The target is the archaeal divalent-cation tolerance protein CutA.

Target sequence: MRSGGFKSSPTIPFLVIILPEKEEFSSVLVTCGSMEKAKAIAKDLINKRLAACANIWTVDSIYRWQGEVEESPEVMMLLKVRTEDFKEVCDSIRRLHDYEVPCVVRYDIADGLDIYLRWIHDVTER

Starting minibinder sequence: GREEVIALLEKSLRYLDKAKNKDQRMVNMVESLLEKVKKADPSEIESLRKRAEKIYRYVIEHYVDPDDV

Co-folded model of the target and the binder:
Amino acid sequence: MRSGGFKSSPTIPFLVIILPEKEEFSSVLVTCGSMEKAKAIAKDLINKRLAACANIWTVDSIYRWQGEVEESPEVMMLLKVRTEDFKEVCDSIRRLHDYEVPCVVRYDIADGLDIYLRWIHDVTER
Amino acid sequence: GREEVIALLEKSLRYLDKAKNKDQRMVNMVESLLEKVKKADPSEIESLRKRAEKIYRYVIEHYVDPDDV
Repeated sequence: MRSGGFKSSPTIPFLVIILPEKEEFSSVLVTCGSMEKAKAIAKDLINKRLAACANIWTVDSIYRWQGEVEESPEVMMLLKVRTEDFKEVCDSIRRLHDYEVPCVVRYDIADGLDIYLRWIHDVTER
Repeated sequence: GREEVIALLEKSLRYLDKAKNKDQRMVNMVESLLEKVKKADPSEIESLRKRAEKIYRYVIEHYVDPDDV
């Protein structure tokens, strides 16, 4: 019988203390070459329940290319996903994207409105 | 001059349009530069020509089938 010199409260066993209290969610920022491509990717991910939603807007991008500073219009997309799904999200984006090297980066959500985070969980349940 | 730079960028776009796995970022970049050349001050044209030449060389190297030369 394992007796620890470690005492916990009657209602909070050691396991509860060390467990993460929240499911992890992330925002994923994606750059696309057109609104049509961004919407196609967003709809595919949402239909697969890999993303809860997508916010899409136009930007002017400035970047270095072949030793020069170049610029062009692009479309940004911000997705809300479960962090654990990020690799599958990336795989789906790569299959659909028409850039050789698309921007796909993850920002982990440190905190959020509780009902909003529950909504992300509910609409990405599979 | 301006017309020569425009022609070079338009040629680059024609090759990109024929390419099988063209990178849309490249297409967008070339289109943006083309519009800039059309509106540029004459003093900017030489700098833009150098950028257009780099683009053209890259397009030939990466998006044109050597057999289509």

All structures and binding outcomes here are computed predictions rather than measurements.

## Candidate 1: positions 23, 32 and 58

What does Asp23→Asn + Ser32→Thr + Tyr58→His do to the binder's hold on CutA?

Result: It enhances predicted binding and becomes the baseline, the design to build on and beat. Asn23 only grazes the target but removes a negative charge beside target Glu100. His58 keeps the packing against target Trp65 and adds hydrogen bonds to target Gln66 and Glu100, the latter also bonded by the binder's Tyr63. Thr32 rests against target Glu71, giving up serine's bond to its backbone. A better match to Glu100 may explain the gain, though no replacement is isolated here.

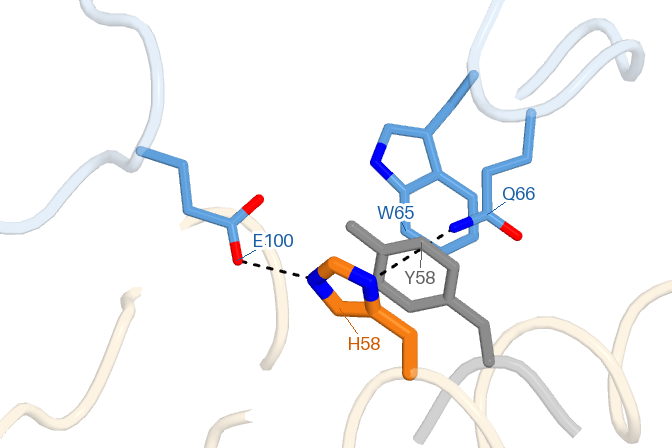
Binder Tyr58→His, with the old side chain in gray, the new one in orange, and target Trp65, Gln66 and Glu100 in blue. Each close-up shows one of several predicted models, with close polar atoms joined by dashes; only those that persist from model to model count as bonds in the text.

## Candidate 2: positions 22 and 58

Is binding enhanced by Lys22→Arg + His58→Asn?

Result: No, predicted binding is diminished, and the baseline stays. Either side chain at 22 merely brushes target Asp98. Asn58 still lies against target Trp65 but loses the hydrogen bonds to target Gln66 and Glu100, perhaps because it lacks histidine's reach.

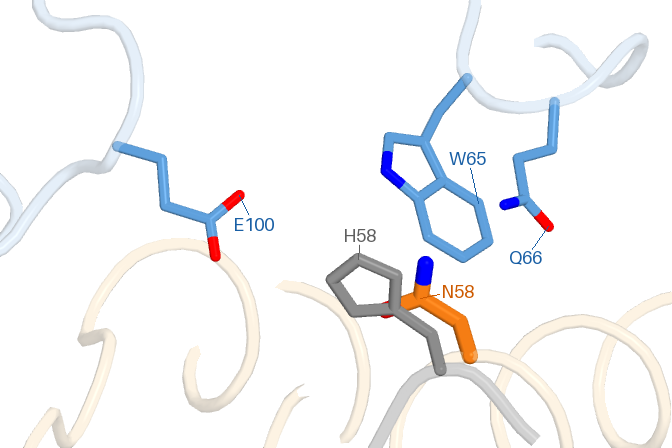
Binder His58→Asn beside target Trp65, Gln66 and Glu100.

## Candidate 3: positions 24, 55 and 58

Gln24→Asn + Ile55→Tyr + His58→Ile: keep or toss?

Result: Toss; predicted binding worsens sharply. In the baseline, Gln24 meets target Gly33 and Asp98, while Ile55 and His58 lie against target Trp65. The candidate cannot be placed reliably, so its contacts are unknown. Tyrosine may crowd the tryptophan, and isoleucine cannot supply histidine's side-chain hydrogen bonds.

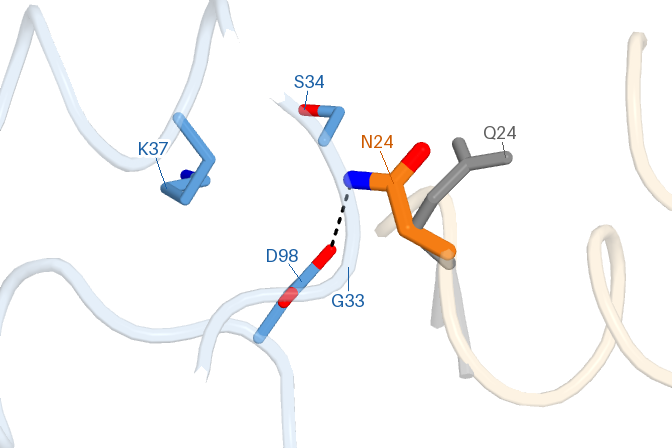
Binder Gln24→Asn with target Gly33, Ser34, Lys37 and Asp98.

## Candidate 4: positions 29 and 51

How does Met29→Val + Arg51→Leu affect binding?

Result: It greatly impairs predicted binding and is dropped. The baseline's Met29 nestles against target Tyr63, Trp65 and Glu70, and Arg51 forms a salt bridge with that glutamate. No trustworthy complex emerges for the candidate, but short, branched valine probably cannot fill methionine's space, and leucine has no charge to offer.

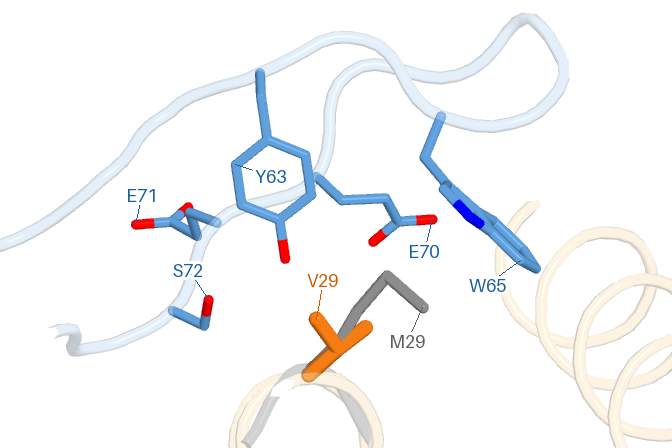
Binder Met29→Val, overlaid on the baseline pose, with target Tyr63, Trp65 and Glu70.

## Candidate 5: position 23

Does Asn23→Asp alone enhance binding?

Result: No, predicted binding is diminished, so Asn23 stays. A light, neutral contact gives way to a negative charge near target Glu100. The binder's His58 and Tyr63 lose their hydrogen bonds to that glutamate, and its Gln24 loses a backbone bond to target Asp98. Repulsion at one loop position appears to unsettle the surrounding contacts.

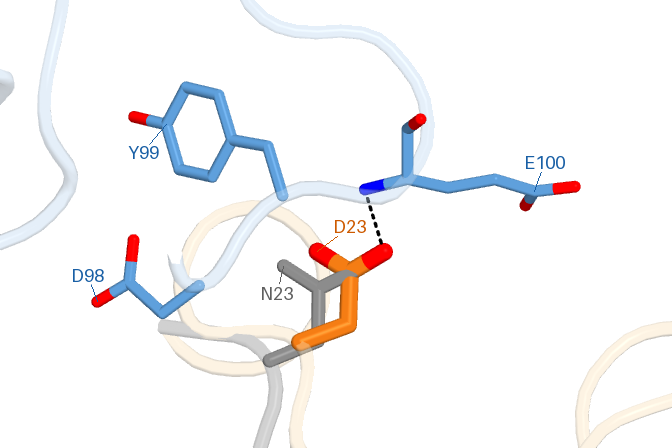
Binder Asn23→Asp near target Asp98, Tyr99 and Glu100.

## Candidate 6: positions 25, 36 and 51

Arg25→Trp + Lys36→Gln + Arg51→Ala: keep or toss?

Result: Toss; modelled binding is far worse, with no dependable bound arrangement. Arg25, Lys36 and Arg51 form salt bridges in the baseline with target Glu74, Glu71 and Glu70, respectively. Every replacement removes a positive charge, which probably suits this acidic surface poorly.

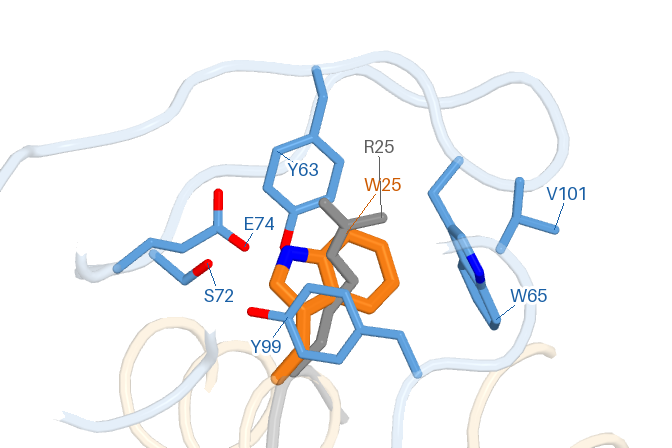
Binder Arg25→Trp, overlaid on the baseline pose, with target Tyr63, Glu74 and Tyr99.

## Candidate 7: positions 23, 29 and 54

What does Asn23→Asp + Met29→Arg + Lys54→Arg do to binding?

Result: It severely impairs predicted binding, and the baseline stands. The binder's placement is uncertain, so any explanation is tentative. Asp23 is already unfavorable alone, and Arg29 puts a charge where methionine lies against target Tyr63 and Trp65. Arg54 retains the charge that pairs with target Glu68, but changes its shape.

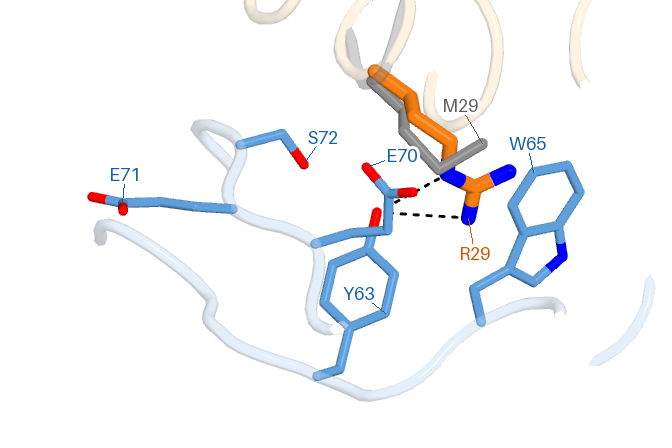
Binder Met29→Arg with target Tyr63, Trp65 and Glu70.

## Candidate 8: positions 24 and 50

Is binding enhanced by Gln24→Ser + Lys50→Arg?

Result: Yes, predicted binding is enhanced, making this the baseline. Ser24 preserves glutamine's contact with target Gly33 and its backbone bond to target Asp98, and adds a side-chain hydrogen bond to that aspartate. Where Lys50 has no lasting partner, Arg50 forms a salt bridge with target Glu68. Binder Asn28 also settles against target Pro73. Either replacement, or both, could supply the gain.

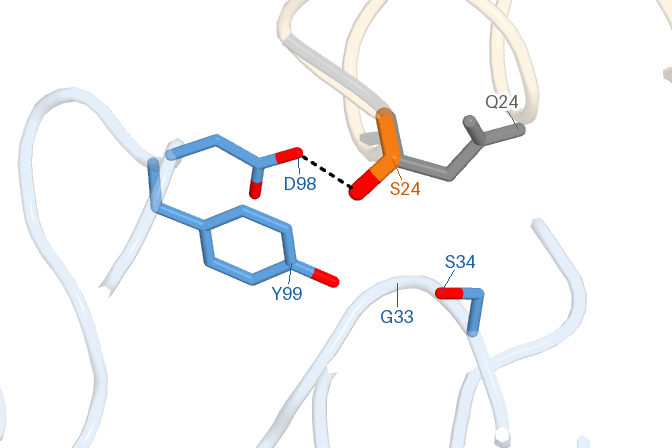
Binder Gln24→Ser beside target Gly33, Asp98 and Tyr99.

## Candidate 9: positions 3, 26 and 62

Glu3→Gln + Met26→Leu + His62→Arg: keep or toss?

Result: Keep; predicted binding improves, and all three join the baseline. The contacts say little about why. Position 3 stays out of the interface, Leu26 meets target Trp65 as methionine does, and Arg62 gains only a glancing touch on target Glu100. A more positive overall charge may help against this acidic site.

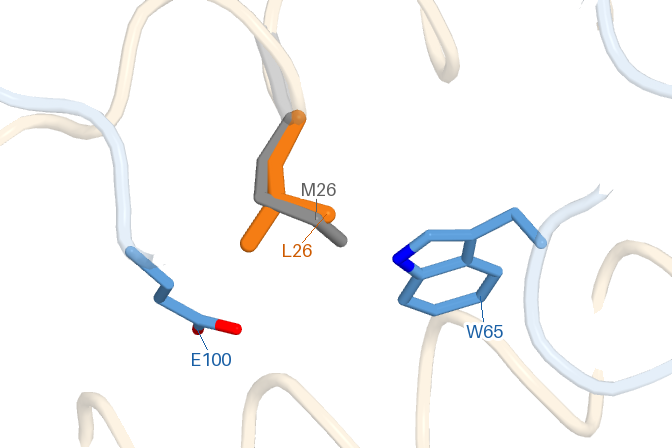
Binder Met26→Leu with target Trp65 and Glu100.

## Candidate 10: positions 23, 25 and 28

How does Asn23→His + Arg25→Trp + Asn28→Ile affect binding?

Result: It greatly impairs computed binding and is discarded. There is no reliable complex to inspect. Asn23 has little direct contact to lose, but tryptophan cannot reproduce Arg25's salt bridge to target Glu74, nor isoleucine Asn28's hydrogen bonds to the backbone of target Gly33 and Pro73.

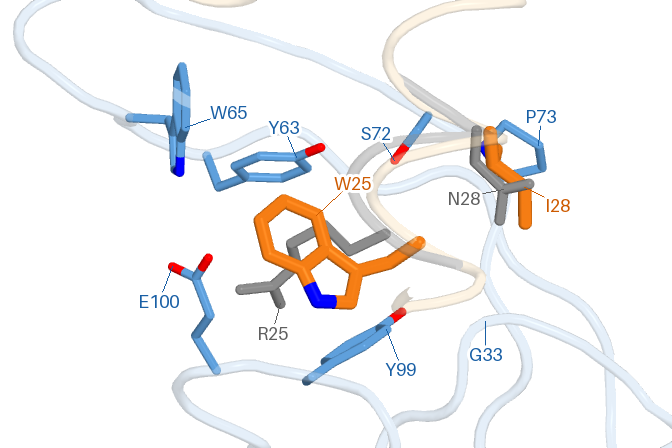
Binder Arg25→Trp + Asn28→Ile, overlaid on the baseline pose, with target Gly33, Tyr63, Pro73 and Tyr99.

## Candidate 11: position 24

Does Ser24→Ala enhance binding?

Result: No, predicted binding is much diminished, so Ser24 stays. Ala24 leans on target Tyr99 instead of Gly33 and holds target Asp98 only backbone to backbone. Binder Asn21 also lets go of Asp98, and binder Asn28 loses its packing against target Pro73. Since only a hydroxyl is removed, that group seems to organize this part of the interface.

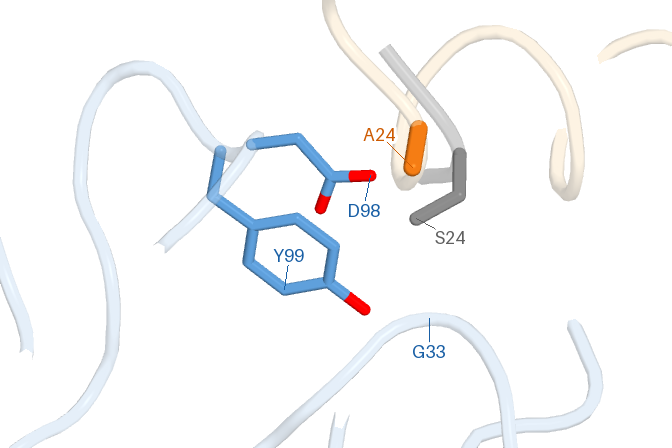
Binder Ser24→Ala beside target Gly33, Asp98 and Tyr99.

## Candidate 12: positions 24, 54 and 58

Ser24→Gln + Lys54→Arg + His58→Tyr: keep or toss?

Result: Toss; predicted binding worsens greatly. Serine's side-chain bond to target Asp98 disappears, again along with binder Asn21's contacts there. Arg54 keeps the salt bridge to target Glu68 and Tyr58 the hydrogen bond to target Glu100, but neither retains a hydrogen bond to target Gln66. Losing serine could explain much of this, though the others may contribute.

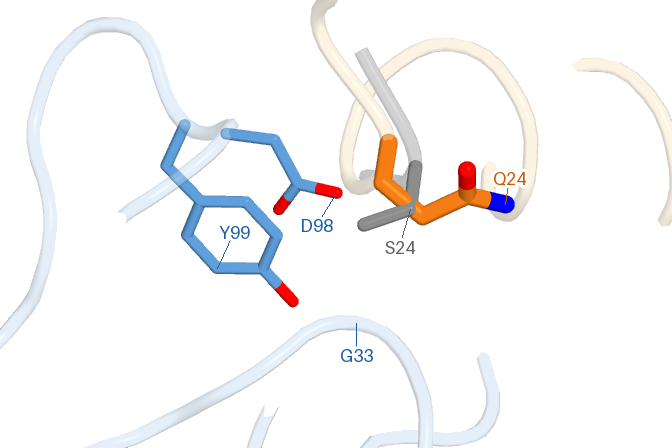
Binder Ser24→Gln beside target Gly33, Asp98 and Tyr99.

## Candidate 13: positions 21, 29 and 55

What does Asn21→Lys + Met29→Ile + Ile55→Trp do to binding?

Result: It strongly impairs predicted binding, leaving the baseline in place. Lys21 loses asparagine's hold on target Asp98. Ile29 still touches target Tyr63 but no longer Trp65 or Glu70. Trp55 spreads across target Trp65, Gln66 and Glu70, hydrogen bonding to the last, while binder His58 comes off Trp65. The larger ring apparently cannot make up for these losses.

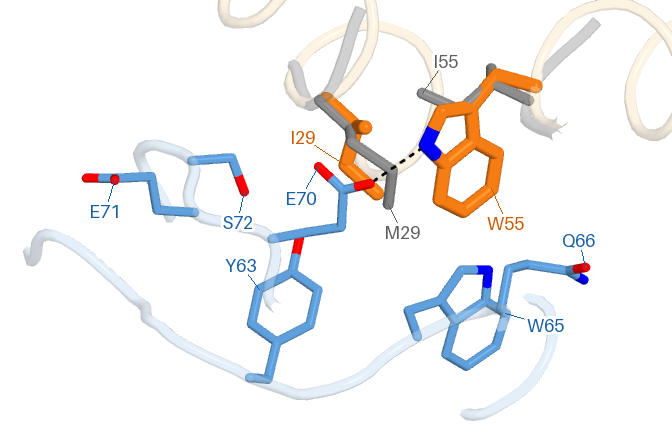
Binder Met29→Ile + Ile55→Trp with target Tyr63, Trp65, Gln66 and Glu70.

## Candidate 14: positions 23, 28 and 58

Is binding enhanced by Asn23→Gly + Asn28→Trp + His58→Leu?

Result: No, expected binding falls steeply, and the baseline holds. The candidate finds no convincing position on the target. Plausibly, Trp28 is too bulky where asparagine bonds to the target backbone, and Gly23 loosens the binder's loop. Leu58 also lacks the polar atoms that engage target Gln66 and Glu100.

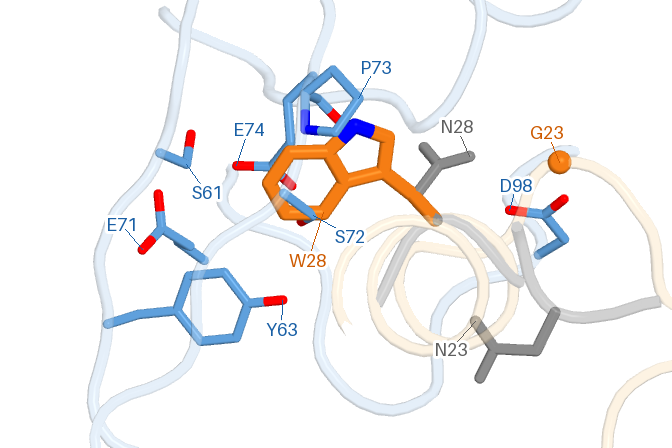
Binder Asn23→Gly + Asn28→Trp, overlaid on the baseline pose, with target Ser72, Pro73, Glu74 and Asp98.

## Candidate 15: positions 25, 32 and 50

Arg25→Leu + Thr32→Asn + Arg50→Lys: keep or toss?

Result: Toss; modelled binding is much worse. Leu25 lies against target Tyr63 and Tyr99 but forfeits the salt bridge to target Glu74. Asn32 trades packing against target Glu71 for a bond to its backbone and contact with neighboring Ser72, while Lys50 still pairs with target Glu68. The missing salt bridge is a likely cause, though it is not isolated.

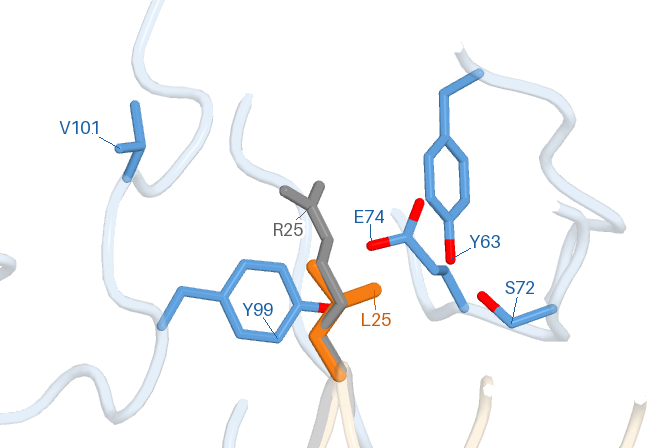
Binder Arg25→Leu with target Tyr63, Glu74 and Tyr99.

## Candidate 16: position 30

How does Val30→Ser affect binding?

Result: It enhances predicted binding and enters the baseline. Neither side chain at this spot in the binder's second helix makes lasting contact with the target. The binder's Tyr63 gains packing against target Glu100, so the effect may be indirect, but the contacts do not show how it arises.

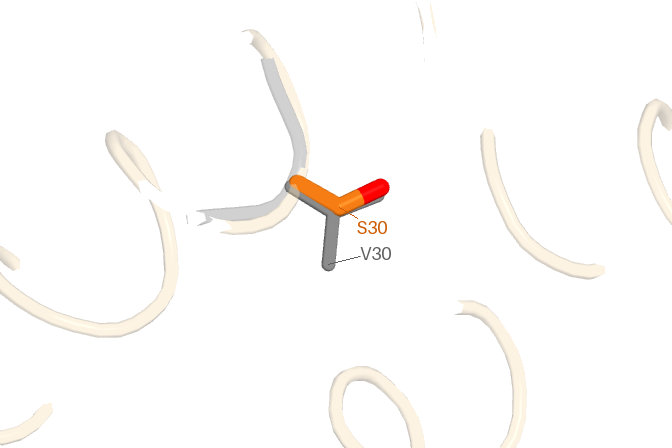
Binder Val30→Ser, with no target residue near enough to draw.

## Candidate 17: positions 24, 25 and 36

Does Ser24→Gln + Arg25→Tyr + Lys36→His enhance binding?

Result: No, predicted binding is greatly diminished, and the baseline stays. Gln24 loses the hydrogen bonding to target Asp98, as does binder Asn21. Tyr25 bonds to the backbone of target Thr31 and Cys32 but gives up the salt bridge to target Glu74, and His36 loses contact with target Glu71. The new bonds seem a poor exchange for these acidic partners.

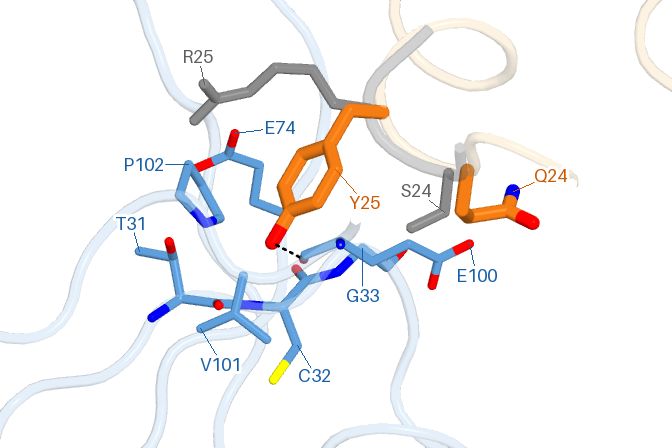
Binder Ser24→Gln + Arg25→Tyr with target Thr31, Cys32, Gly33 and Glu74.

## The design and its target

The best design is candidate 16, which has a confidently modelled interface and is predicted to bind far better than the start. It carries Glu3→Gln + Asp23→Asn + Gln24→Ser + Met26→Leu + Val30→Ser + Ser32→Thr + Lys50→Arg + Tyr58→His + His62→Arg.

Final sequence: GRQEVIALLEKSLRYLDKAKNKNSRLVNMSETLLEKVKKADPSEIESLRRRAEKIYRHVIERYVDPDDV

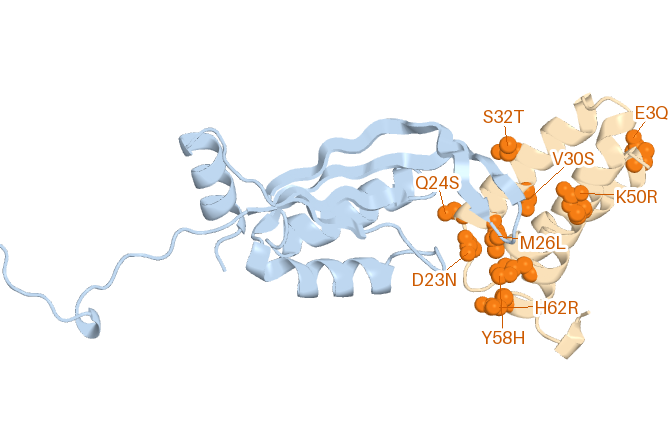
The whole final complex, with the target in pale blue, the binder in pale orange and side chains that differ from the start as orange spheres.

The predictions favor a binder that meets CutA's acidic strands with positive side chains: Arg25 for target Glu74, Lys36 for Glu71, Arg51 for Glu70, and Arg50 and Lys54 for Glu68. They also favor nonpolar packing around target Trp65, supplied by binder Leu26, Ile55 and the long, flexible Met29.

At the target's loops, they favor compact hydrogen-bonding groups: binder Asn21 and Ser24 for target Asp98, Asn28 for the backbone at Gly33 and nearby Pro73, and His58 for Gln66 and Glu100.

The firmest lessons come from single replacements in the binder: keep the hydroxyl at 24, avoid a negative charge at 23, and prefer serine to valine at 30. Combined replacements suggest, less directly, avoiding a neutral residue at 25, bulky nonpolar groups at 28, branched or charged side chains at 29, aromatic rings at 55, and the loss of histidine at 58.